The target is the flagellar assembly factor FliW from Halanaerobiaceae.

Target sequence: MKLKCKNNYSLRNGSEEVITFFQGIPGFNDQKEFVFLCSKDKGPFIVMQSVEEENLAFITINPWEVLGDYRFEISDLVKERLAIKSLEDILVLAICNIRGRLMNMTVNLAAPIVINYKKRLGKQVVLENTDYQVRHPVFSVQSKLGVQKCLF

Starting nanobody sequence: QVQLVETGGGSVQAGDSLTLSCAASERIYSIDLMGWYRQVPGKEREPVAALLWAIGITNYADSVEGRFTISRDNAKNTMYLRMSSLKPEDTAVYYCAAYIRLRGSEPYDYWGQGTQVTVSS

Predicted complex (target, then binder):
């Protein structure tokens, strides 16, 4: 089954609602409570802030802002654990990584964050047998022939 | 089309401060990333400072960290570069650059025309 994501991550401006990740995030399994911060309706980035650790936050993005044909399947087990009844209840984000300069930001398309925002439940879903990259570039320059080097 | 308009360049003495501004002049859906480059004649453009627009995360070239501060005014679609403790080696043409989304389009990078900053000994 393919999910259709609503591209409206800003339904709750500056939401203080806590989203529970029962299994944490891979690599941070003891971090189970996050808030998702959007300072404006503009821009594609959302900050995923740990409630439990003040110094832990992730930059996230709607992956369709980076790759328009992004698609994956959610297992029946994951749907059950997230209490998913309708695709309209789903928010999908992907974690970004900054290595040095901001222009070199990448996004993990191989492990999307799936959120049922009405039930306040979330999970990072590691995709099996996928060609999607863990370090997919966020910023790319569209050139006349697609060969122009990014100048920013 | 989007235009980026730089202001605030000029000539100053070493140790002085100067603030550059860059305003986006069109209706835009969002600014993803915005920043400053500089170029000395005969050399490649080099990045100076950058800002993730909506969330305010910044990064600086090592040569300017601690002396330059990038900031934004969301209501005006305007970015600033406050340059303090200026040195003669900061003399360059400063370019504003931005990665901007228009409604219904993929994001593109846009560049200003540049503004001269000259720092005398």
């Amino acid at each position: 089954m393919k999910l259709k994501c609503k591209n409206n991550y800003s339904l709750r401006n500056g939401s203080e609602e806590v989203i529970t990740f029962f299994q944490g995030i891979p690599g941070f399994n003891d971090q189970k409570e996050f808030v998702f911060l959007c300072s404006k309706d503009k821009g594609p980035f959302i900050v995923m802030q740990s409630v439990e650790e003040e110094n832990l936050a992730f930059i996230t993005i709607n992956p369709w802002e980076v790759l328009g044909d992004y698609r994956f399947e959610i297992s029946d087990l994951v749907k059950e654990r997230l209490a998913i009844k309708s695709l309209e209840d789903i928010l999908v984000l992907a974690i970004c990584n900054i290595r040095g300069r901001l222009m070199n930001m990448t996004v993990n398309l191989a492990a999307p964050i799936v959120i049922n925002y009405k039930k306040r439940l979330g999970k990072q879903v590691v995709l099996e047998n996928t060609d999607y990259q863990v370090r997919h570039p966020v910023f790319s320059v569209q050139s006349k022939l697609g060969v122009q080097k990014c100048l920013f | 089309q989007v235009q980026l308009v730089e202001t605030g360049g000029g000539s100053v003495q070493a140790g002085d401060s100067l603030t550059l501004s860059c305003a986006a002049s069109e209706r835009i859906y969002s600014i993803d990333l915005m920043g400053w480059y500089r170029q000395v004649p005969g050399k490649e453009r080099e990045p100076v400072a950058a800002l993730l627009w909506a969330i305010g995360i910044t990064n600086y070239a090592d040569s300017v960290e601690g002396r330059f501060t990038i900031s934004r005014d969301n209501a005006k679609n305007t970015m600033y570069l406050r340059m303090s403790s200026l040195k003669p080696e900061d003399t360059a043409v400063y370019y504003c650059a931005a990665y901007i989304r228009l409604r219904g389009s993929e994001p593109y990078d846009y560049w200003g025309q540049g503004t001269q900053v000259t720092v005398s000994s």

All structures and effects described here are computed predictions, with no laboratory measurement behind them.

## Candidate 1: Y29W, N59L, A97V

In the starting binder, the first baseline, Y29 grazes target K42 and A97 meets target F152. Binder N59 lies against target R101 and L102 and hydrogen-bonds to the backbone of G100 and L102. Together, Y29W, N59L and A97V are predicted to weaken binding greatly and are dropped. No reliable pose emerges, so the responsible edit is unknown.

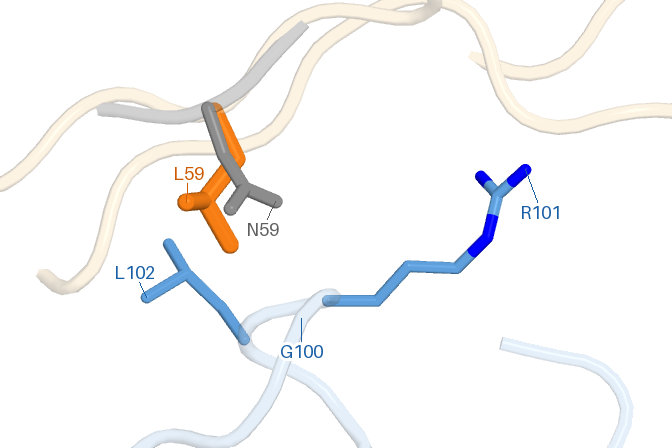
N59L is overlaid on the baseline pose near target G100, R101 and L102, with the old side chain gray, the new one orange and target residues blue. Here and below, any dashes link polar atoms that lie close in one sampled model; the discussion ignores those that don't recur across predictions.

## Candidate 2: D109W

D109W replaces a CDR3 aspartate that touches target V141. The modelled interaction gets much stronger, and this candidate becomes the baseline.

The tryptophan contacts target M103, F139, V141 and S143 and hydrogen-bonds to the S140 backbone, while its main chain bonds to that of target Q142. The pose shifts: binder R101 reaches target P44, binder L33 leaves target F152, and binder Y37 loses its hydrogen bonds to target L151 and F152. The indole probably suits this site because it can both cover nonpolar side chains and donate a hydrogen bond.

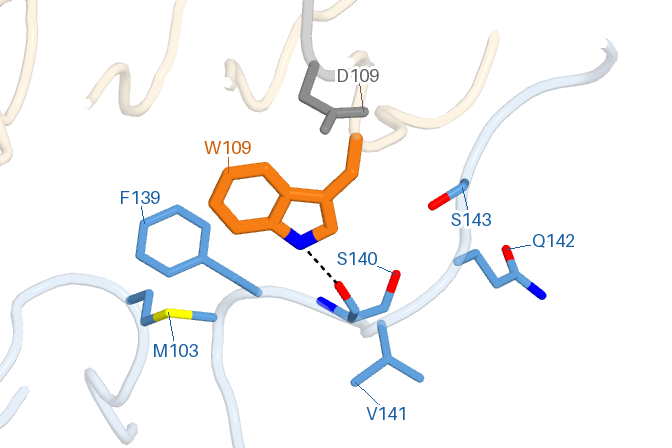
D109W is shown with target M103 and F139 through S143.

## Candidate 3: D32G

In CDR1, D32G removes a side chain resting on target P44. The edit is predicted to destabilize the complex severely, so the baseline stands. Glycine only brushes target P44, F45 and F139, and in the shifted pose binder A50 and R101 lose target L102 and P44, respectively. Lost packing or a more flexible loop could be responsible.

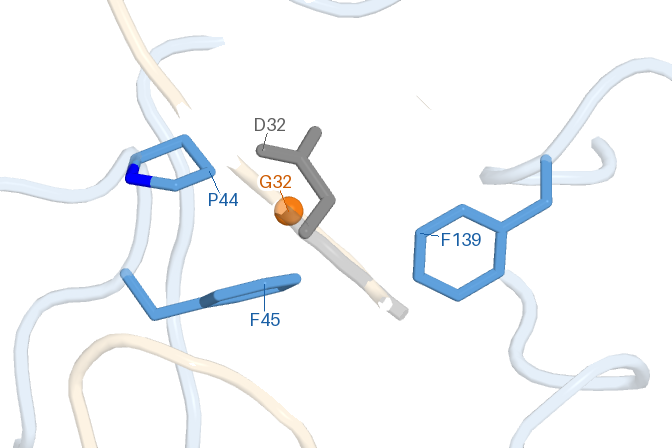
D32G is shown with target P44, F45 and F139.

## Candidate 4: N59A

N59A shortens the CDR2 residue that bonds to the backbone of target G100 and touches R101 and L102. It is predicted to impair binding and is not kept. Of these contacts, alanine retains only L102. Gains elsewhere, including a hydrogen bond from the binder's A54 backbone to target S39, apparently fail to compensate.

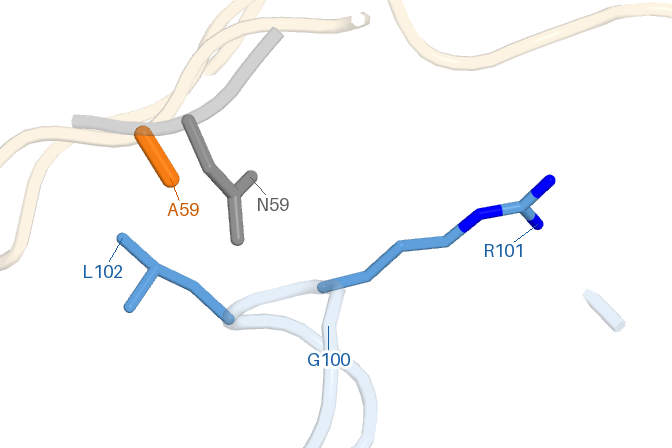
N59A is shown with target G100, R101 and L102.

## Candidate 5: Y99F

Binder Y99 in CDR3 leans on target F139 and hydrogen-bonds to the S140 backbone; Y99F deletes its hydroxyl. Predicted binding is essentially unchanged, and the baseline keeps tyrosine. Phenylalanine still meets F139, although binder positions 99 and 109 both lose their bonds to S140. The ring therefore seems to matter more than the hydroxyl.

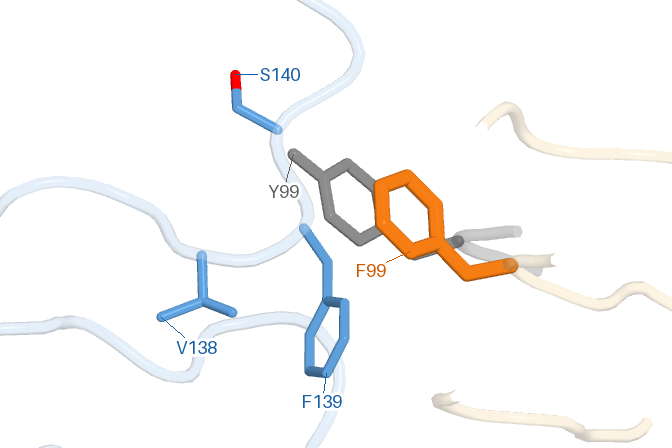
Y99F is shown with target V138, F139 and S140.

## Candidate 6: Y29S, I100V, S105G

Y29S shrinks a residue lying against target K42, while I100V and S105G alter CDR3 residues with no lasting target contact. The modelled interaction gets weaker, and the edits are discarded. None of the new residues engages the target steadily. Losing the K42 contact may be the cost, but altered loop conformation is also possible.

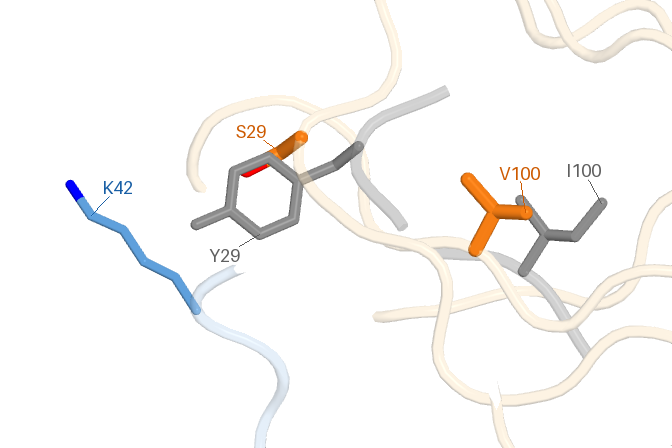
Y29S and I100V are shown with target K42.

## Candidate 7: N59W

N59W puts a large ring in place of the amide beside target G100, R101 and L102. The complex is predicted to be about as stable as before, and the baseline stays. Tryptophan gives up the G100 hydrogen bond but keeps R101 and L102 and adds target M103. Broader packing plausibly offsets the lost bond, which alanine is too small to do.

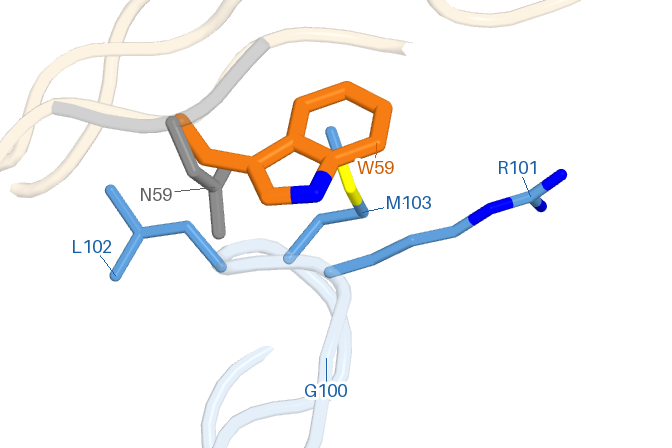
N59W is shown with target G100 through M103.

## Candidate 8: L33G, A50N, N59K

L33G, A50N and N59K all change residues touching target L102; binder L33 also meets target M103 and F139. The combination is predicted to impair binding severely and is rejected. It has no dependable pose, but stripping away a leucine and adding polar groups probably suits this nonpolar patch poorly.

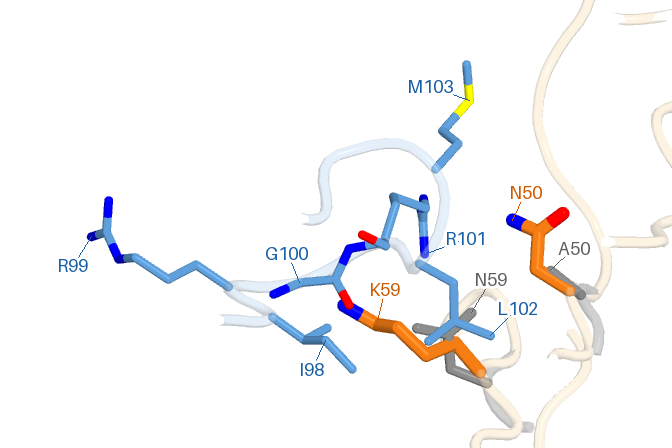
N59K and A50N are overlaid on the baseline pose near target I98 through M103.

## Candidate 9: S30R, D32L, I55L

S30R and D32L change CDR1 residues touching target K42 and P44, respectively. I55L reshapes a CDR2 side chain set against target F45, V47 and I59. Together they are predicted to weaken binding, leaving the baseline in place.

Binder R30 forms a salt bridge with target E65, L32 stays on target P44, and L55 trades target I59 for Y9. Meanwhile, binder Y29 and R101 lose their packing with target K42 and P44. These mixed changes do not clearly explain the outcome.

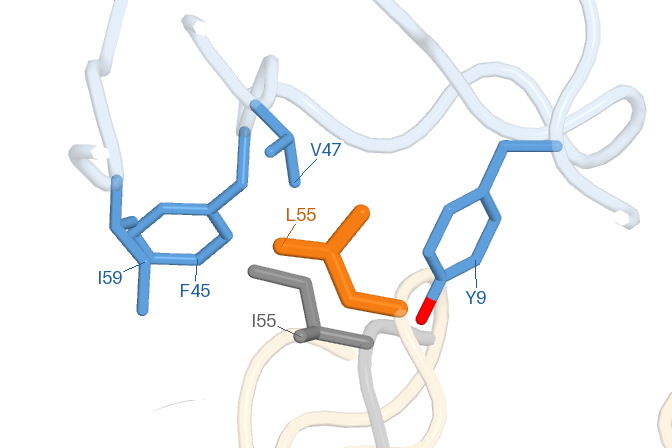
I55L is shown with target Y9, F45, V47 and I59.

## Candidate 10: L52D, I57Y, Y99F

L52D replaces a CDR2 leucine contacting target F45 and M105, I57Y enlarges a residue on target I59, and Y99F removes the hydroxyl near target S140. The modelled interaction gets far weaker, and nothing is kept. The pose is uncertain. Since Y99F alone has little effect, suspicion falls on the CDR2 edits, particularly the charge introduced beside nonpolar residues.

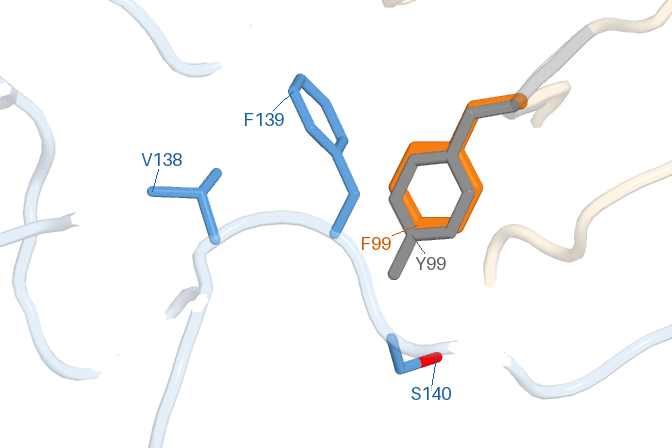
Y99F is overlaid on the baseline pose near target V138, F139 and S140.

## Candidate 11: L52I, I57V, Y99V

L52I, I57V and Y99V put branched aliphatic residues at the same binder positions, facing target F45, M105, I59, F139 and S140. They are predicted to destabilize the complex greatly and are set aside. In a shifted pose, I52 trades target M105 for L102, V57 retains target I59, and V99 scarcely reaches target F139. The missing ring is a plausible cause, though it is not isolated.

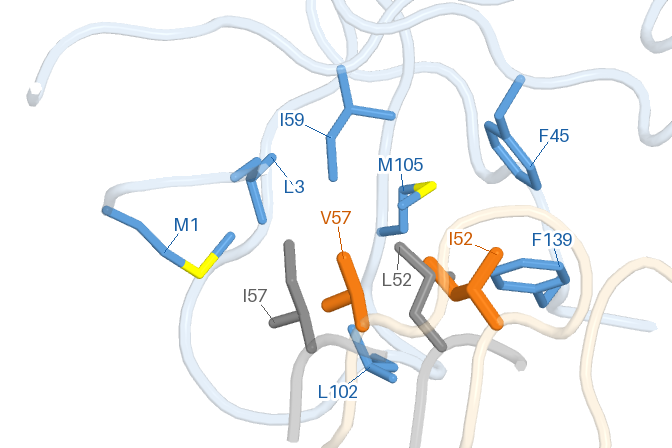
L52I and I57V are shown with target residues including F45, I59, L102 and M105.

## Candidate 12: I55K, Y99D, W109Y

I55K adds charge where isoleucine meets target F45, V47 and I59. Y99D and W109Y replace residues that both contact target F139 and S140. This set is predicted to weaken binding sharply, so the baseline holds. No trustworthy pose results. Charges facing nonpolar surfaces are likely costly, and the smaller ring at binder position 109 may contribute.

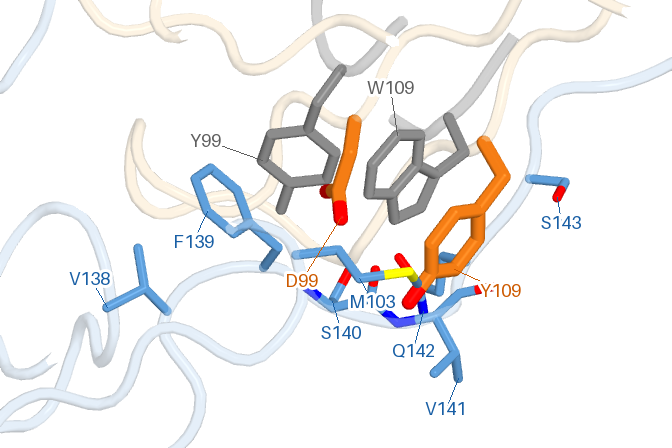
W109Y and Y99D are overlaid on the baseline pose near target M103 and V138 through S143.

## Candidate 13: R103E

R103E reverses a positive CDR3 charge lying near the similarly charged target K42. The modelled interaction stays about the same, and the edit is not adopted. Glutamate finds no steady partner, suggesting that the original repulsion matters little, perhaps because water screens it.

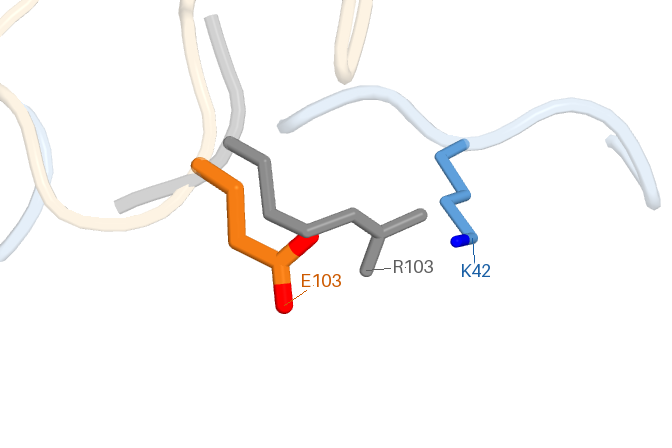
R103E is shown with target K42.

## Candidate 14: Y29F, D32W, I55L

Y29F and D32W alter the residues on target K42 and P44, while I55L again changes the one facing target F45, V47 and I59. The combination is predicted to strengthen binding and becomes the baseline.

Binder W32 spans target P44, I61, E65, V138 and F139, although binder R101 leaves P44. The new F29 only skims target D41 and K42, and L55 meets target Y9, F45 and I59. The indole's broad coverage is the likeliest source of the gain, but the edits are not tested separately.

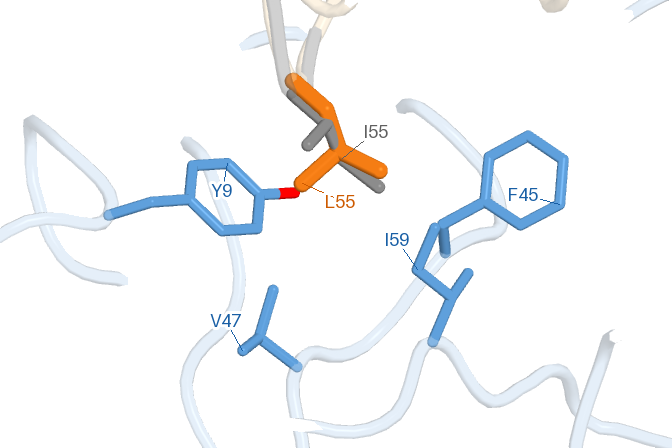
I55L is shown with target Y9, F45, V47 and I59.

## Candidate 15: W32Y, Y99D, Y108L

W32Y shrinks the ring between target P44 and F139, Y99D replaces the tyrosine on target F139 and S140, and Y108L replaces the one on target K144. These edits are predicted to impair binding heavily and are abandoned. Without a reliable pose, lost aromatic surface and added charge remain tentative explanations.

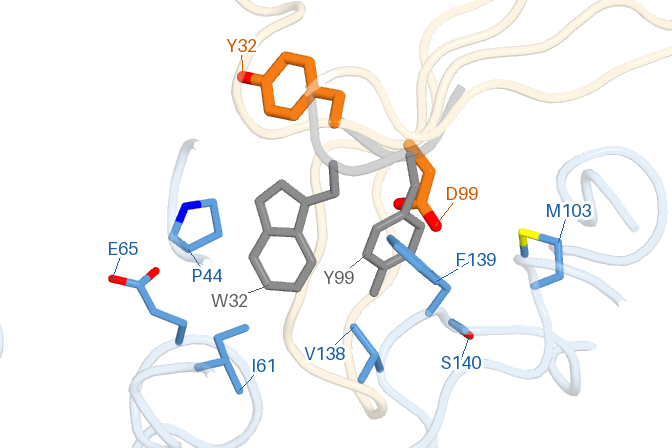
W32Y and Y99D are shown with target P44, I61, E65, M103 and V138 through S140.

## Candidate 16: W32Y, Y99D, W109V

W32Y and Y99D, both at contacts with target F139, now accompany W109V, which replaces a residue touching target M103 and S143 and bonding to the S140 and K144 backbones. The modelled interaction gets much weaker, and the baseline is retained. Again no pose is dependable. Every candidate containing Y99D fares similarly, suggesting that aspartate suits the site poorly, although it never appears alone.

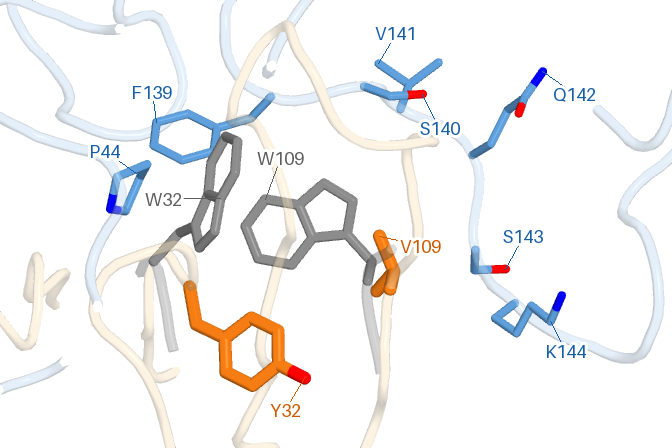
W109V and W32Y are overlaid on the baseline pose near target P44 and F139 through K144.

## What the predictions favor

The best design overall is candidate 14, carrying Y29F, D32W, I55L and D109W. Its interface is modelled with confidence, and it is predicted to bind far more strongly than the starting nanobody.

Final sequence: QVQLVETGGGSVQAGDSLTLSCAASERIFSIWLMGWYRQVPGKEREPVAALLWALGITNYADSVEGRFTISRDNAKNTMYLRMSSLKPEDTAVYYCAAYIRLRGSEPYWYWGQGTQVTVSS

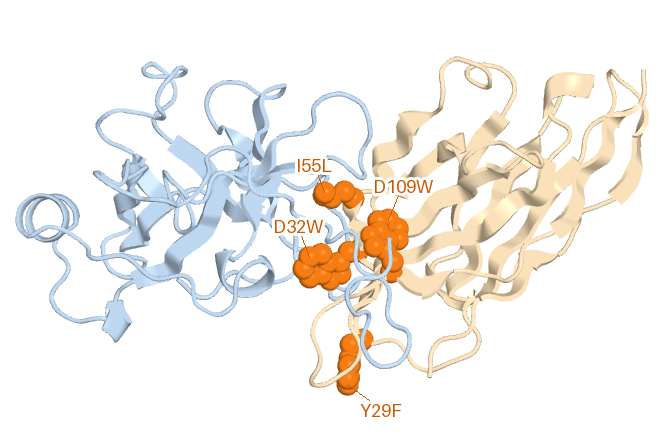
The final complex shows the target in pale blue, the binder in pale orange and side chains that differ from the start as orange spheres.

The predictions favor large aromatic side chains along the target's V138 to K144 loop. Tryptophan at binder position 109 has the clearest support, while tryptophan at 32 is supported only in combination. At binder position 99, either tyrosine or phenylalanine serves.

Nonpolar binder residues at 33, 50, 52 and 55 appear to suit the target surface formed by F45, I59, L102, M103 and M105. Binder position 59 does best with a residue that reaches target R101 as well as L102, as asparagine and tryptophan do.

The predictions disfavor glycine at binder position 32 and alanine at 59. Less certainly, because the evidence comes from combined edits, they also argue against charges at 52, 55 or 99 and against removing the ring at 99.